Mutating an antibody Fv against the Srms SH2 domain

Target, the SH2 domain of mouse tyrosine-protein kinase Srms: WYFSGISRAQAQQLLLSPANAPGAFLIRPSESSIGGYSLSVRAQAKVCHYRICMAPSGSLYLQEGQLFPSLDALLAYYKTNWKLIQNPLLQPC

Starting Fv: VH: EVQLQQSGPELVKPGASVKMSCKASGYTFTYDAVNWVKQSHGKSLEWIGRINIDDGKIFYNQKFKGKATLTVDKSSRTAHMELRSLTSADSALYFCVREIILTEDALSYWGQGTTVTVSS VL: DILLTQSPAILSVSPGERVSFSCRASQSVSDHLHWYQQRTNGSPRLVIKYANELASGIPSRFSGSGSGTDFTLSINSVESEDIADYYCQQMYGPPRTFGGGTKLEIK

This is the structural model for those sequences.
Amino acid sequence: WYFSGISRAQAQQLLLSPANAPGAFLIRPSESSIGGYSLSVRAQAKVCHYRICMAPSGSLYLQEGQLFPSLDALLAYYKTNWKLIQNPLLQPC
Amino acid sequence: EVQLQQSGPELVKPGASVKMSCKASGYTFTYDAVNWVKQSHGKSLEWIGRINIDDGKIFYNQKFKGKATLTVDKSSRTAHMELRSLTSADSALYFCVREIILTEDALSYWGQGTTVTVSS
Amino acid sequence: DILLTQSPAILSVSPGERVSFSCRASQSVSDHLHWYQQRTNGSPRLVIKYANELASGIPSRFSGSGSGTDFTLSINSVESEDIADYYCQQMYGPPRTFGGGTKLEIK
Repeated sequence: WYFSGISRAQAQQLLLSPANAPGAFLIRPSESSIGGYSLSVRAQAKVCHYRICMAPSGSLYLQEGQLFPSLDALLAYYKTNWKLIQNPLLQPC
Repeated sequence: EVQLQQSGPELVKPGASVKMSCKASGYTFTYDAVNWVKQSHGKSLEWIGRINIDDGKIFYNQKFKGKATLTVDKSSRTAHMELRSLTSADSALYFCVREIILTEDALSYWGQGTTVTVSS
Repeated sequence: DILLTQSPAILSVSPGERVSFSCRASQSVSDHLHWYQQRTNGSPRLVIKYANELASGIPSRFSGSGSGTDFTLSINSVESEDIADYYCQQMYGPPRTFGGGTKLEIK
């Protein structure tokens, strides 16, 4: 699910490909933030992009009160608790 | 719906300071920042900086460091900008703009602006 | 700072004509280039985000294109309500910067 050499626009094109369905997702480096990540999720007709922030501790989050030690832990949580991102995480791209 | 209500116009003398407010309201997620933008008489737009509402972290345009001070009152969802040592160059329309941090979105929610007029 | 140069300063067209606005960046901003409309006495309003994505509530006659350094906003059939100043803005690198604007006039 991690794509190190992909832009926001490229992630969008890839996830909108007919080979992908709603719930397809990937994680990529953020283009506009040093050391940050972005979560890109295919919805019905578009791709939604979410900023993954890093606390001073090195912990990762989408929502400040909910910290994760790794991207894997973050993804596992939002696969079952996807209300915040409003799109289920069903399969990696 | 998010709305940004800015404080009223200010008429001030050179050398003084002014502090303006920007109050957010509406049912939305709490992960917001407030950006401040100056619009000068020639209609040019300049980004002053942004402040995160939840943790108070600030990013300044270097041009405005020492001129502008950004603060936030988290409990009231109100951001403030203070401009110090005012000159006629500071006469402008000042906007606050909501940024939704969660979704990496563009600046979509603009206040109505606060006019600052510096005159002797 | 990333300089955004808009041209021309003024566009004067008849109702129903197609119009295009140019924005050029001094270095690549990828697709992190946004377009705003500002009517007289109004606040800026987002029209196009990320170079080519139509913002919510914006008529389909507006479109955007480009990436990297060269960007275009287009209106395919100008209406009187489109009289405004138009600005490009980048959020790729700090400080965030705006173009100098292009005024749209209707003959």

The site spans the target's strand residues H49, Y50 and R51, helical R8, the S30 to I34 loop and the loop around E64. Binder residues are prefixed VH or VL, and numbering is sequential along each chain. All structures and binding effects here come from computation, not measurement. Each variant is compared with the parent sequence, meaning the best design so far.

1. Problem: Does VH L102W make the Fv a weaker binder? Solution: Yes, it is predicted to be weaker. In CDR-H3, the leucine sits against target Y50, L62 and L84 and forms a backbone hydrogen bond with R51. Tryptophan keeps that bond but loses L62. Despite new polar contacts from its neighbours, the bulky ring probably fits this hydrophobic patch less well.

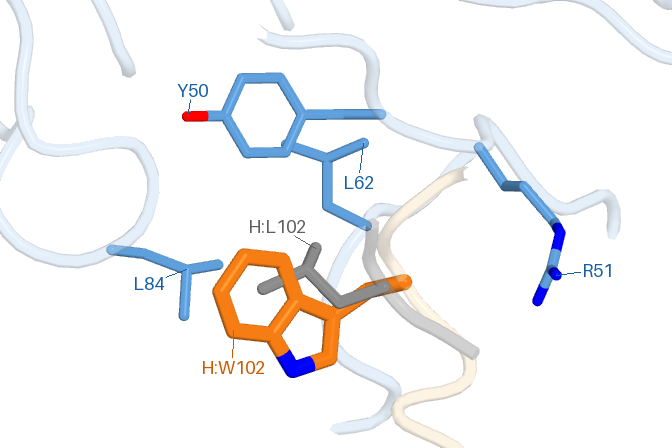
VH L102W with target Y50, R51, L62 and L84; the old side chain is gray, the new one orange and the target's residues blue. These views use one predicted model apiece and draw its polar contacts as dashes; the text follows the consensus of the predictions, so the two can differ.

2. Problem: Tell me if VH L102V compromises binding. Solution: Yes, predicted binding is severely compromised. No reliable bound structure emerges, so contacts cannot be compared. Valine may be too short to span target Y50, L62 and L84. With larger and smaller replacements both failing to match it, leucine stays.

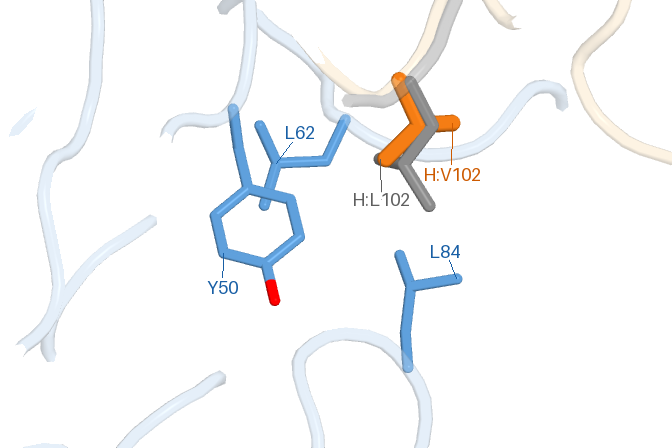
VH L102V with target Y50, L62 and L84.

3. Problem: Describe how the VL D31E variant binds compared with the parent sequence. Solution: It is predicted to bind about as well. The CDR-L1 aspartate forms a salt bridge with target R8, whereas the longer glutamate hydrogen-bonds to the backbone of R8 and A9. VH E104 gains a bridge to R8, perhaps compensating. The mutation is not kept.

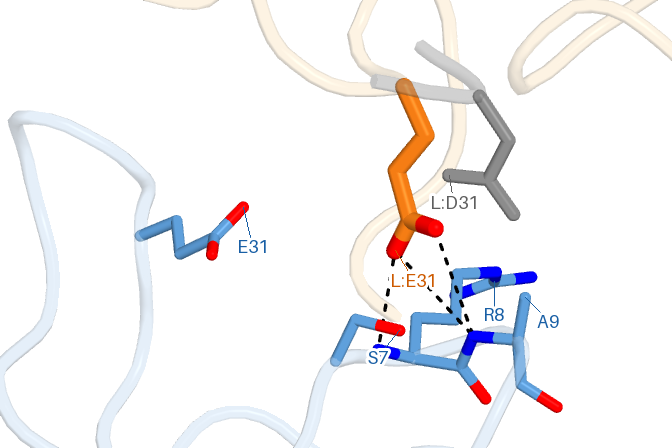
VL D31E with target S7, R8, A9 and E31.

4. Problem: Would the VH D55Y variant be a stronger or a weaker candidate? Solution: Stronger, the prediction suggests. The CDR-H2 aspartate only grazes target E64, while tyrosine lies against target A55, P56 and Y61. VH K74 gains a salt bridge to E64 as VH E99 loses its bridge to target R51. Covering nonpolar surface with a ring probably drives the gain. This becomes the parent sequence.

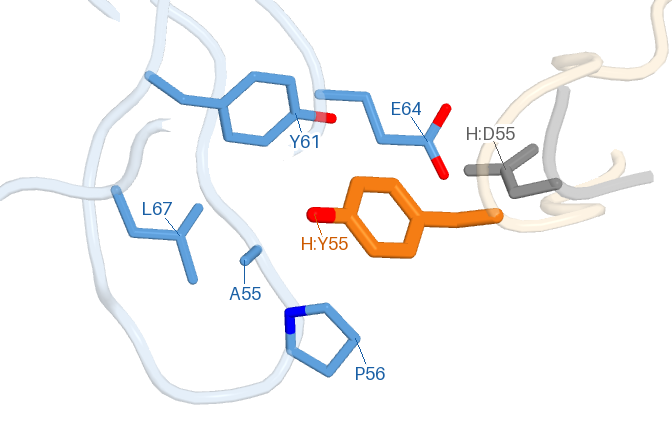
VH D55Y with target A55, P56, Y61, E64 and L67.

5. Problem: How would you characterise the impact of VH E104Y on the bound state? Solution: The modelled bound state is destabilised. Tyrosine at this CDR-H3 position keeps the hydrogen bond to target S38 and adds packing against H49, but gives up the salt bridge to R28. Among the target's arginines, negative charge seems worth more than extra surface, and glutamate stays.

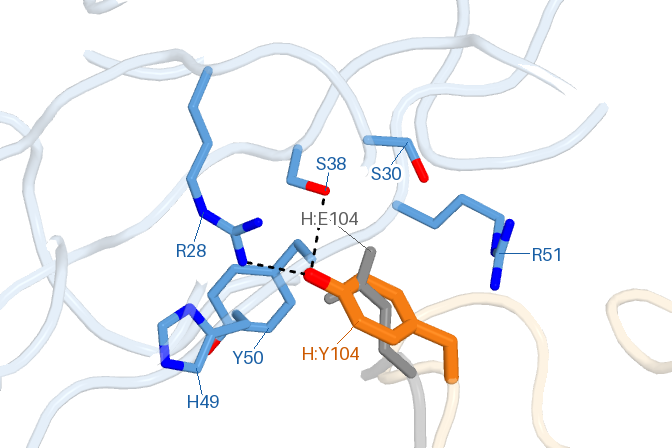
VH E104Y with target R28, S30, S38, H49, Y50 and R51.

6. Problem: Does the VL Y50D variant bind more tightly than the parent sequence? Solution: No; predicted binding is much weaker. The CDR-L2 tyrosine rests against target R8. Aspartate forms a salt bridge there instead, and VH E104 gains one too, but VL E53 loses its own. An aromatic face probably suits this arginine better than another competing acid. The variant is dropped.

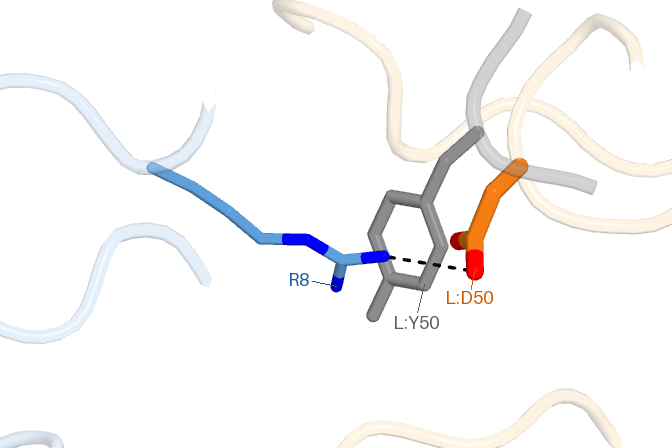
VL Y50D with target R8.

7. Problem: Does VL M91A make the Fv a weaker binder? Solution: No, predicted binding is about the same. Both side chains at this CDR-L3 position only brush target S32. Elsewhere, VH E104 loses its bonds to target R28 and S38, while CDR-H2 gains packing on target I34 and Y61; these shifts may cancel. Methionine is retained.

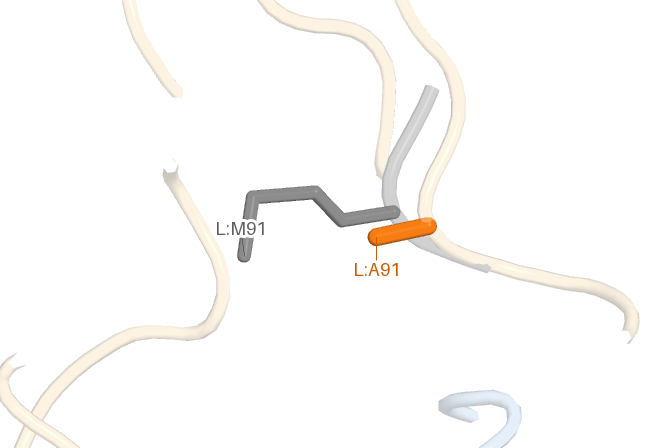
VL M91A, with no target residue near enough to draw.

8. Problem: Tell me if VH V34I compromises binding. Solution: No, binding is expected to stay intact. Neither residue at this CDR-H1 position makes lasting contact with the target, which probably explains why an extra carbon matters little. The parent sequence stands.

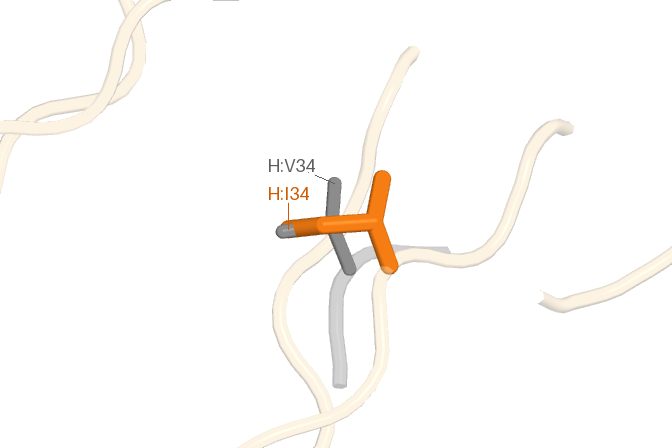
VH V34I, with no target residue near enough to draw.

9. Problem: Describe how the VL E53L variant binds compared with the parent sequence. Solution: It is predicted to bind far more weakly. The CDR-L2 glutamate pairs with target R8, whereas uncharged leucine finds no stable partner. VH E99 regains its bridge to target R51, evidently without making up the loss. The R8 salt bridge looks important, and glutamate stays.

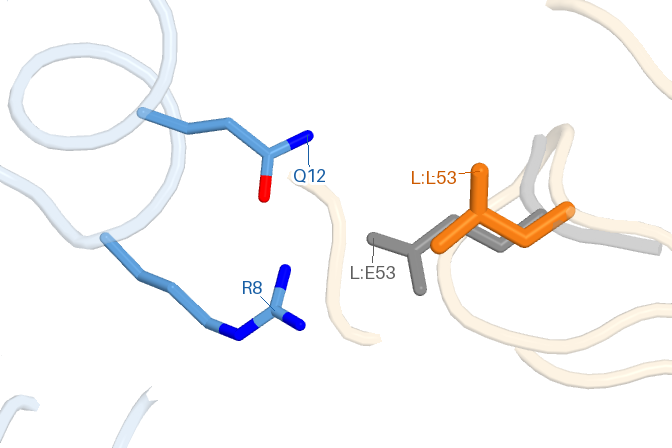
VL E53L with target R8 and Q12.

10. Problem: Would the VL Y50G variant be a stronger or a weaker candidate? Solution: Much weaker, by prediction. Glycine removes the ring that lies against target R8, and the complex can no longer be modelled with confidence. As with aspartate, the missing ring is the likely cause. Tyrosine remains.

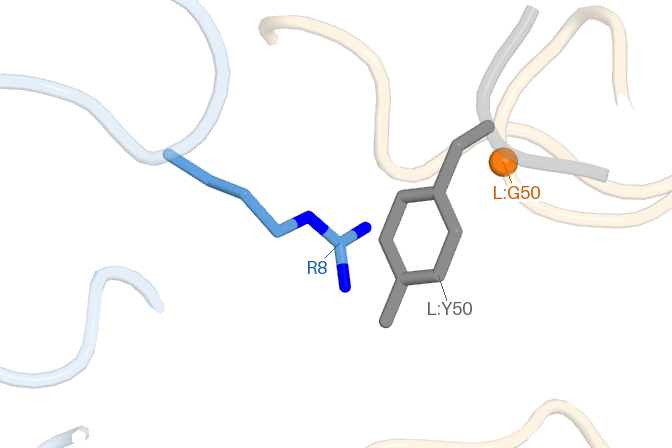
VL Y50G with target R8.

11. Problem: How would you characterise the impact of VL S30P on the bound state? Solution: It is computed to be destabilised. The CDR-L1 serine hydrogen-bonds to target E31. Proline has no donor to offer that carboxylate and loses the contact; it may also constrain the loop. Serine is kept.

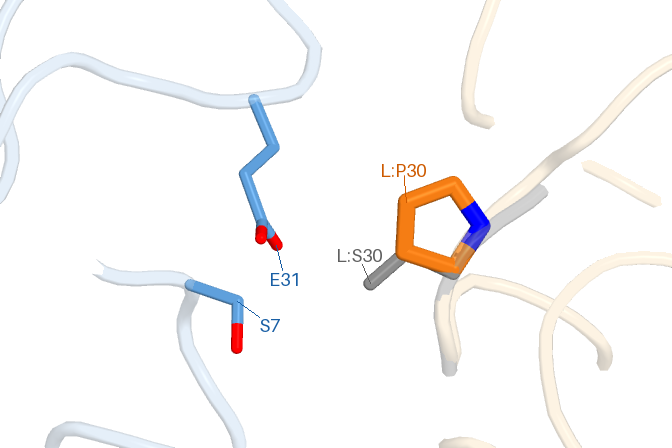
VL S30P with target S7 and E31.

12. Problem: Does the VH I100V variant bind more tightly than the parent sequence? Solution: No, predicted binding is essentially unchanged. Although it lies in CDR-H3, this position has no persistent target contact with either residue, so trimming it seems harmless. The mutation is not adopted.

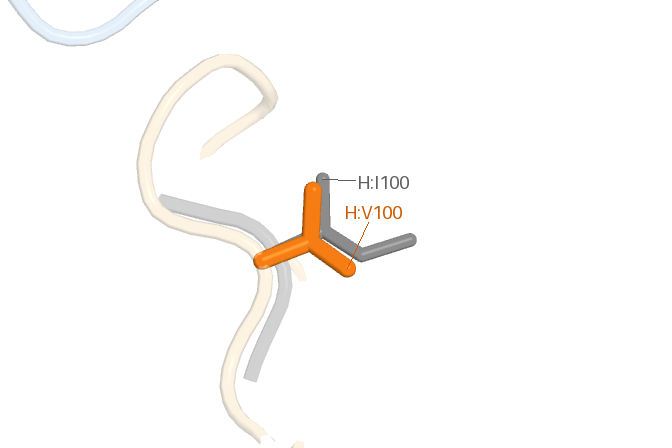
VH I100V, with no target residue near enough to draw.

13. Problem: Does VH D54G make the Fv a weaker binder? Solution: No, a stronger one is predicted. The CDR-H2 aspartate presses against target E64, placing like charges together. Glycine hardly reaches E64, and relief of repulsion or crowding plausibly outweighs the loss of the VH K74 salt bridge to it. This becomes the parent sequence.

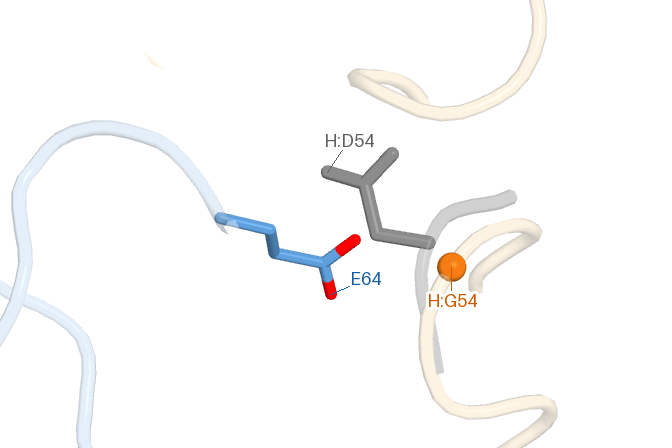
VH D54G with target E64.

14. Problem: Tell me if VH G54V compromises binding. Solution: Yes, it does in the model. Valine restores contact with target E64, this time without a charge. Since glycine outperforms both aspartate and valine, charge is unlikely to be the whole story: the position may need room or backbone flexibility. Glycine stays.

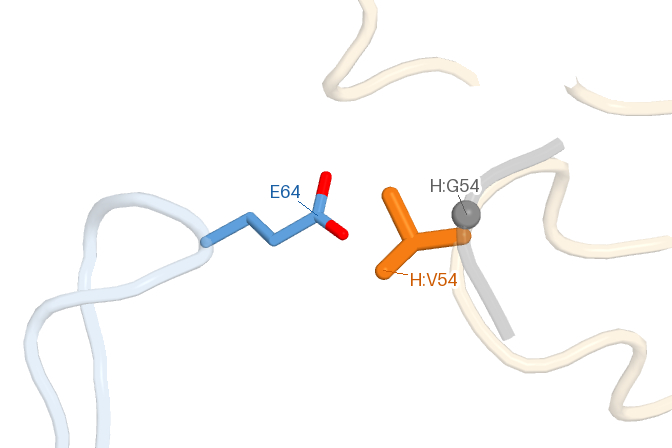
VH G54V with target E64.

15. Problem: Describe how the VL Y50F variant binds compared with the parent sequence. Solution: It is expected to bind much as the parent sequence does. Phenylalanine rests against target R8 just as tyrosine does. Together with the aspartate and glycine variants, this suggests that the ring matters and the hydroxyl is dispensable. The parent sequence is unchanged.

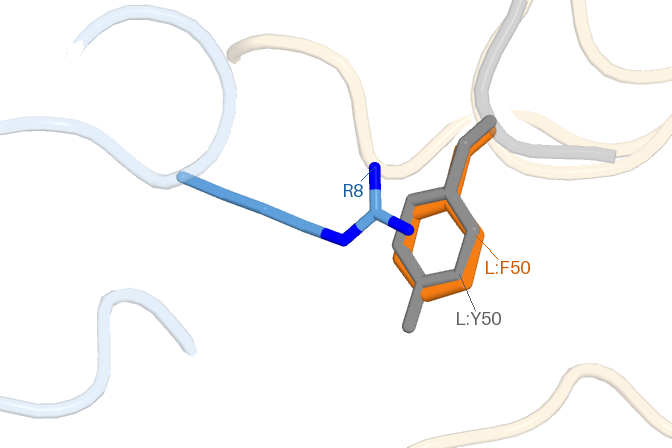
VL Y50F with target R8.

16. Problem: Would the VL P94L variant be a stronger or a weaker candidate? Solution: Stronger, according to the model. The CDR-L3 proline makes no consistent target contact, but leucine reaches target S33 and I34. VH R50 and VH F59 also close on I34, and VL Y92 gains a backbone hydrogen bond with S33. Enclosing the hydrophobic I34 probably helps secure this loop. The mutation joins the parent sequence.

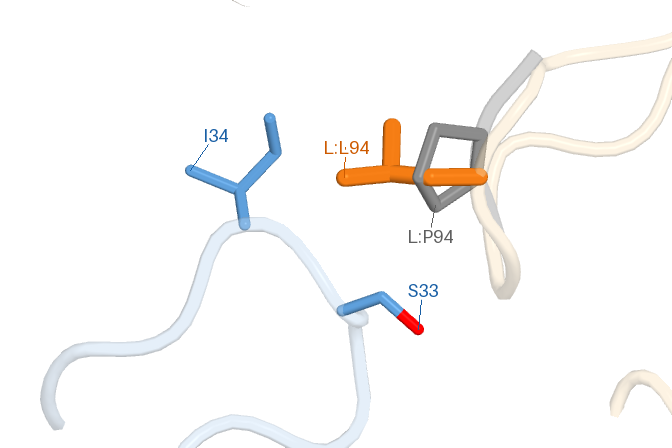
VL P94L with target S33 and I34.

17. Problem: How would you characterise the impact of VL D31E on the bound state of the current parent sequence? Solution: It is predicted to be greatly destabilised. As in variant 3, glutamate trades the salt bridge to target R8 for hydrogen bonds to the backbone of R8 and A9. These similar contacts do not explain the different outcome, but a mutation tolerated in one background can be costly in another. Aspartate stays.

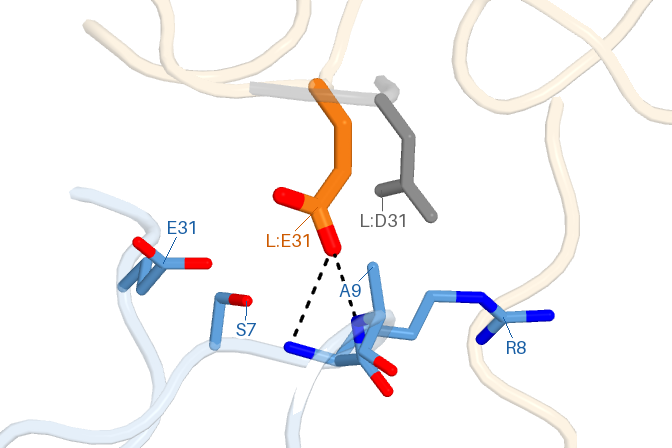
VL D31E with target S7, R8, A9 and E31.

The best design is variant 16, which carries VH D54G, VH D55Y and VL P94L. Its interface is modelled with confidence, and it is predicted to bind far better than the starting Fv.

Final sequence: VH: EVQLQQSGPELVKPGASVKMSCKASGYTFTYDAVNWVKQSHGKSLEWIGRINIGYGKIFYNQKFKGKATLTVDKSSRTAHMELRSLTSADSALYFCVREIILTEDALSYWGQGTTVTVSS VL: DILLTQSPAILSVSPGERVSFSCRASQSVSDHLHWYQQRTNGSPRLVIKYANELASGIPSRFSGSGSGTDFTLSINSVESEDIADYYCQQMYGLPRTFGGGTKLEIK

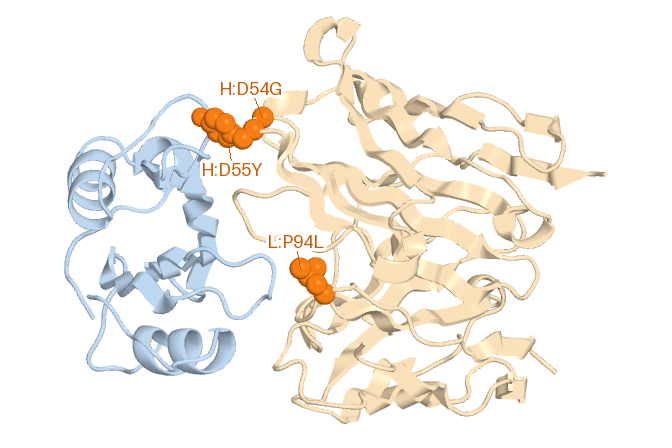
The final complex, with the target pale blue, the binder pale orange and side chains that differ from the start as orange spheres.

The predictions favour leucine at VH 102 for the patch formed by target Y50, L62 and L84, and glutamate at VH 104 beside target S38 and the neighbouring arginines. Target R8 is best met by an aromatic ring at VL 50, glutamate at VL 53 and aspartate at VL 31, while target E31 suits a hydrogen-bond donor such as serine at VL 30. At the edges, the models prefer tyrosine at VH 55 against target A55, P56 and Y61, leucine at VL 94 against target S33 and I34, and glycine at VH 54 beside target E64.

They disfavour resizing VH L102, stripping the ring from VL 50, removing the charge from VL 53 or VH 104, lengthening VL D31 in the final design and crowding target E64 from VH 54. Conservative changes at positions that do not touch the target make little predicted difference.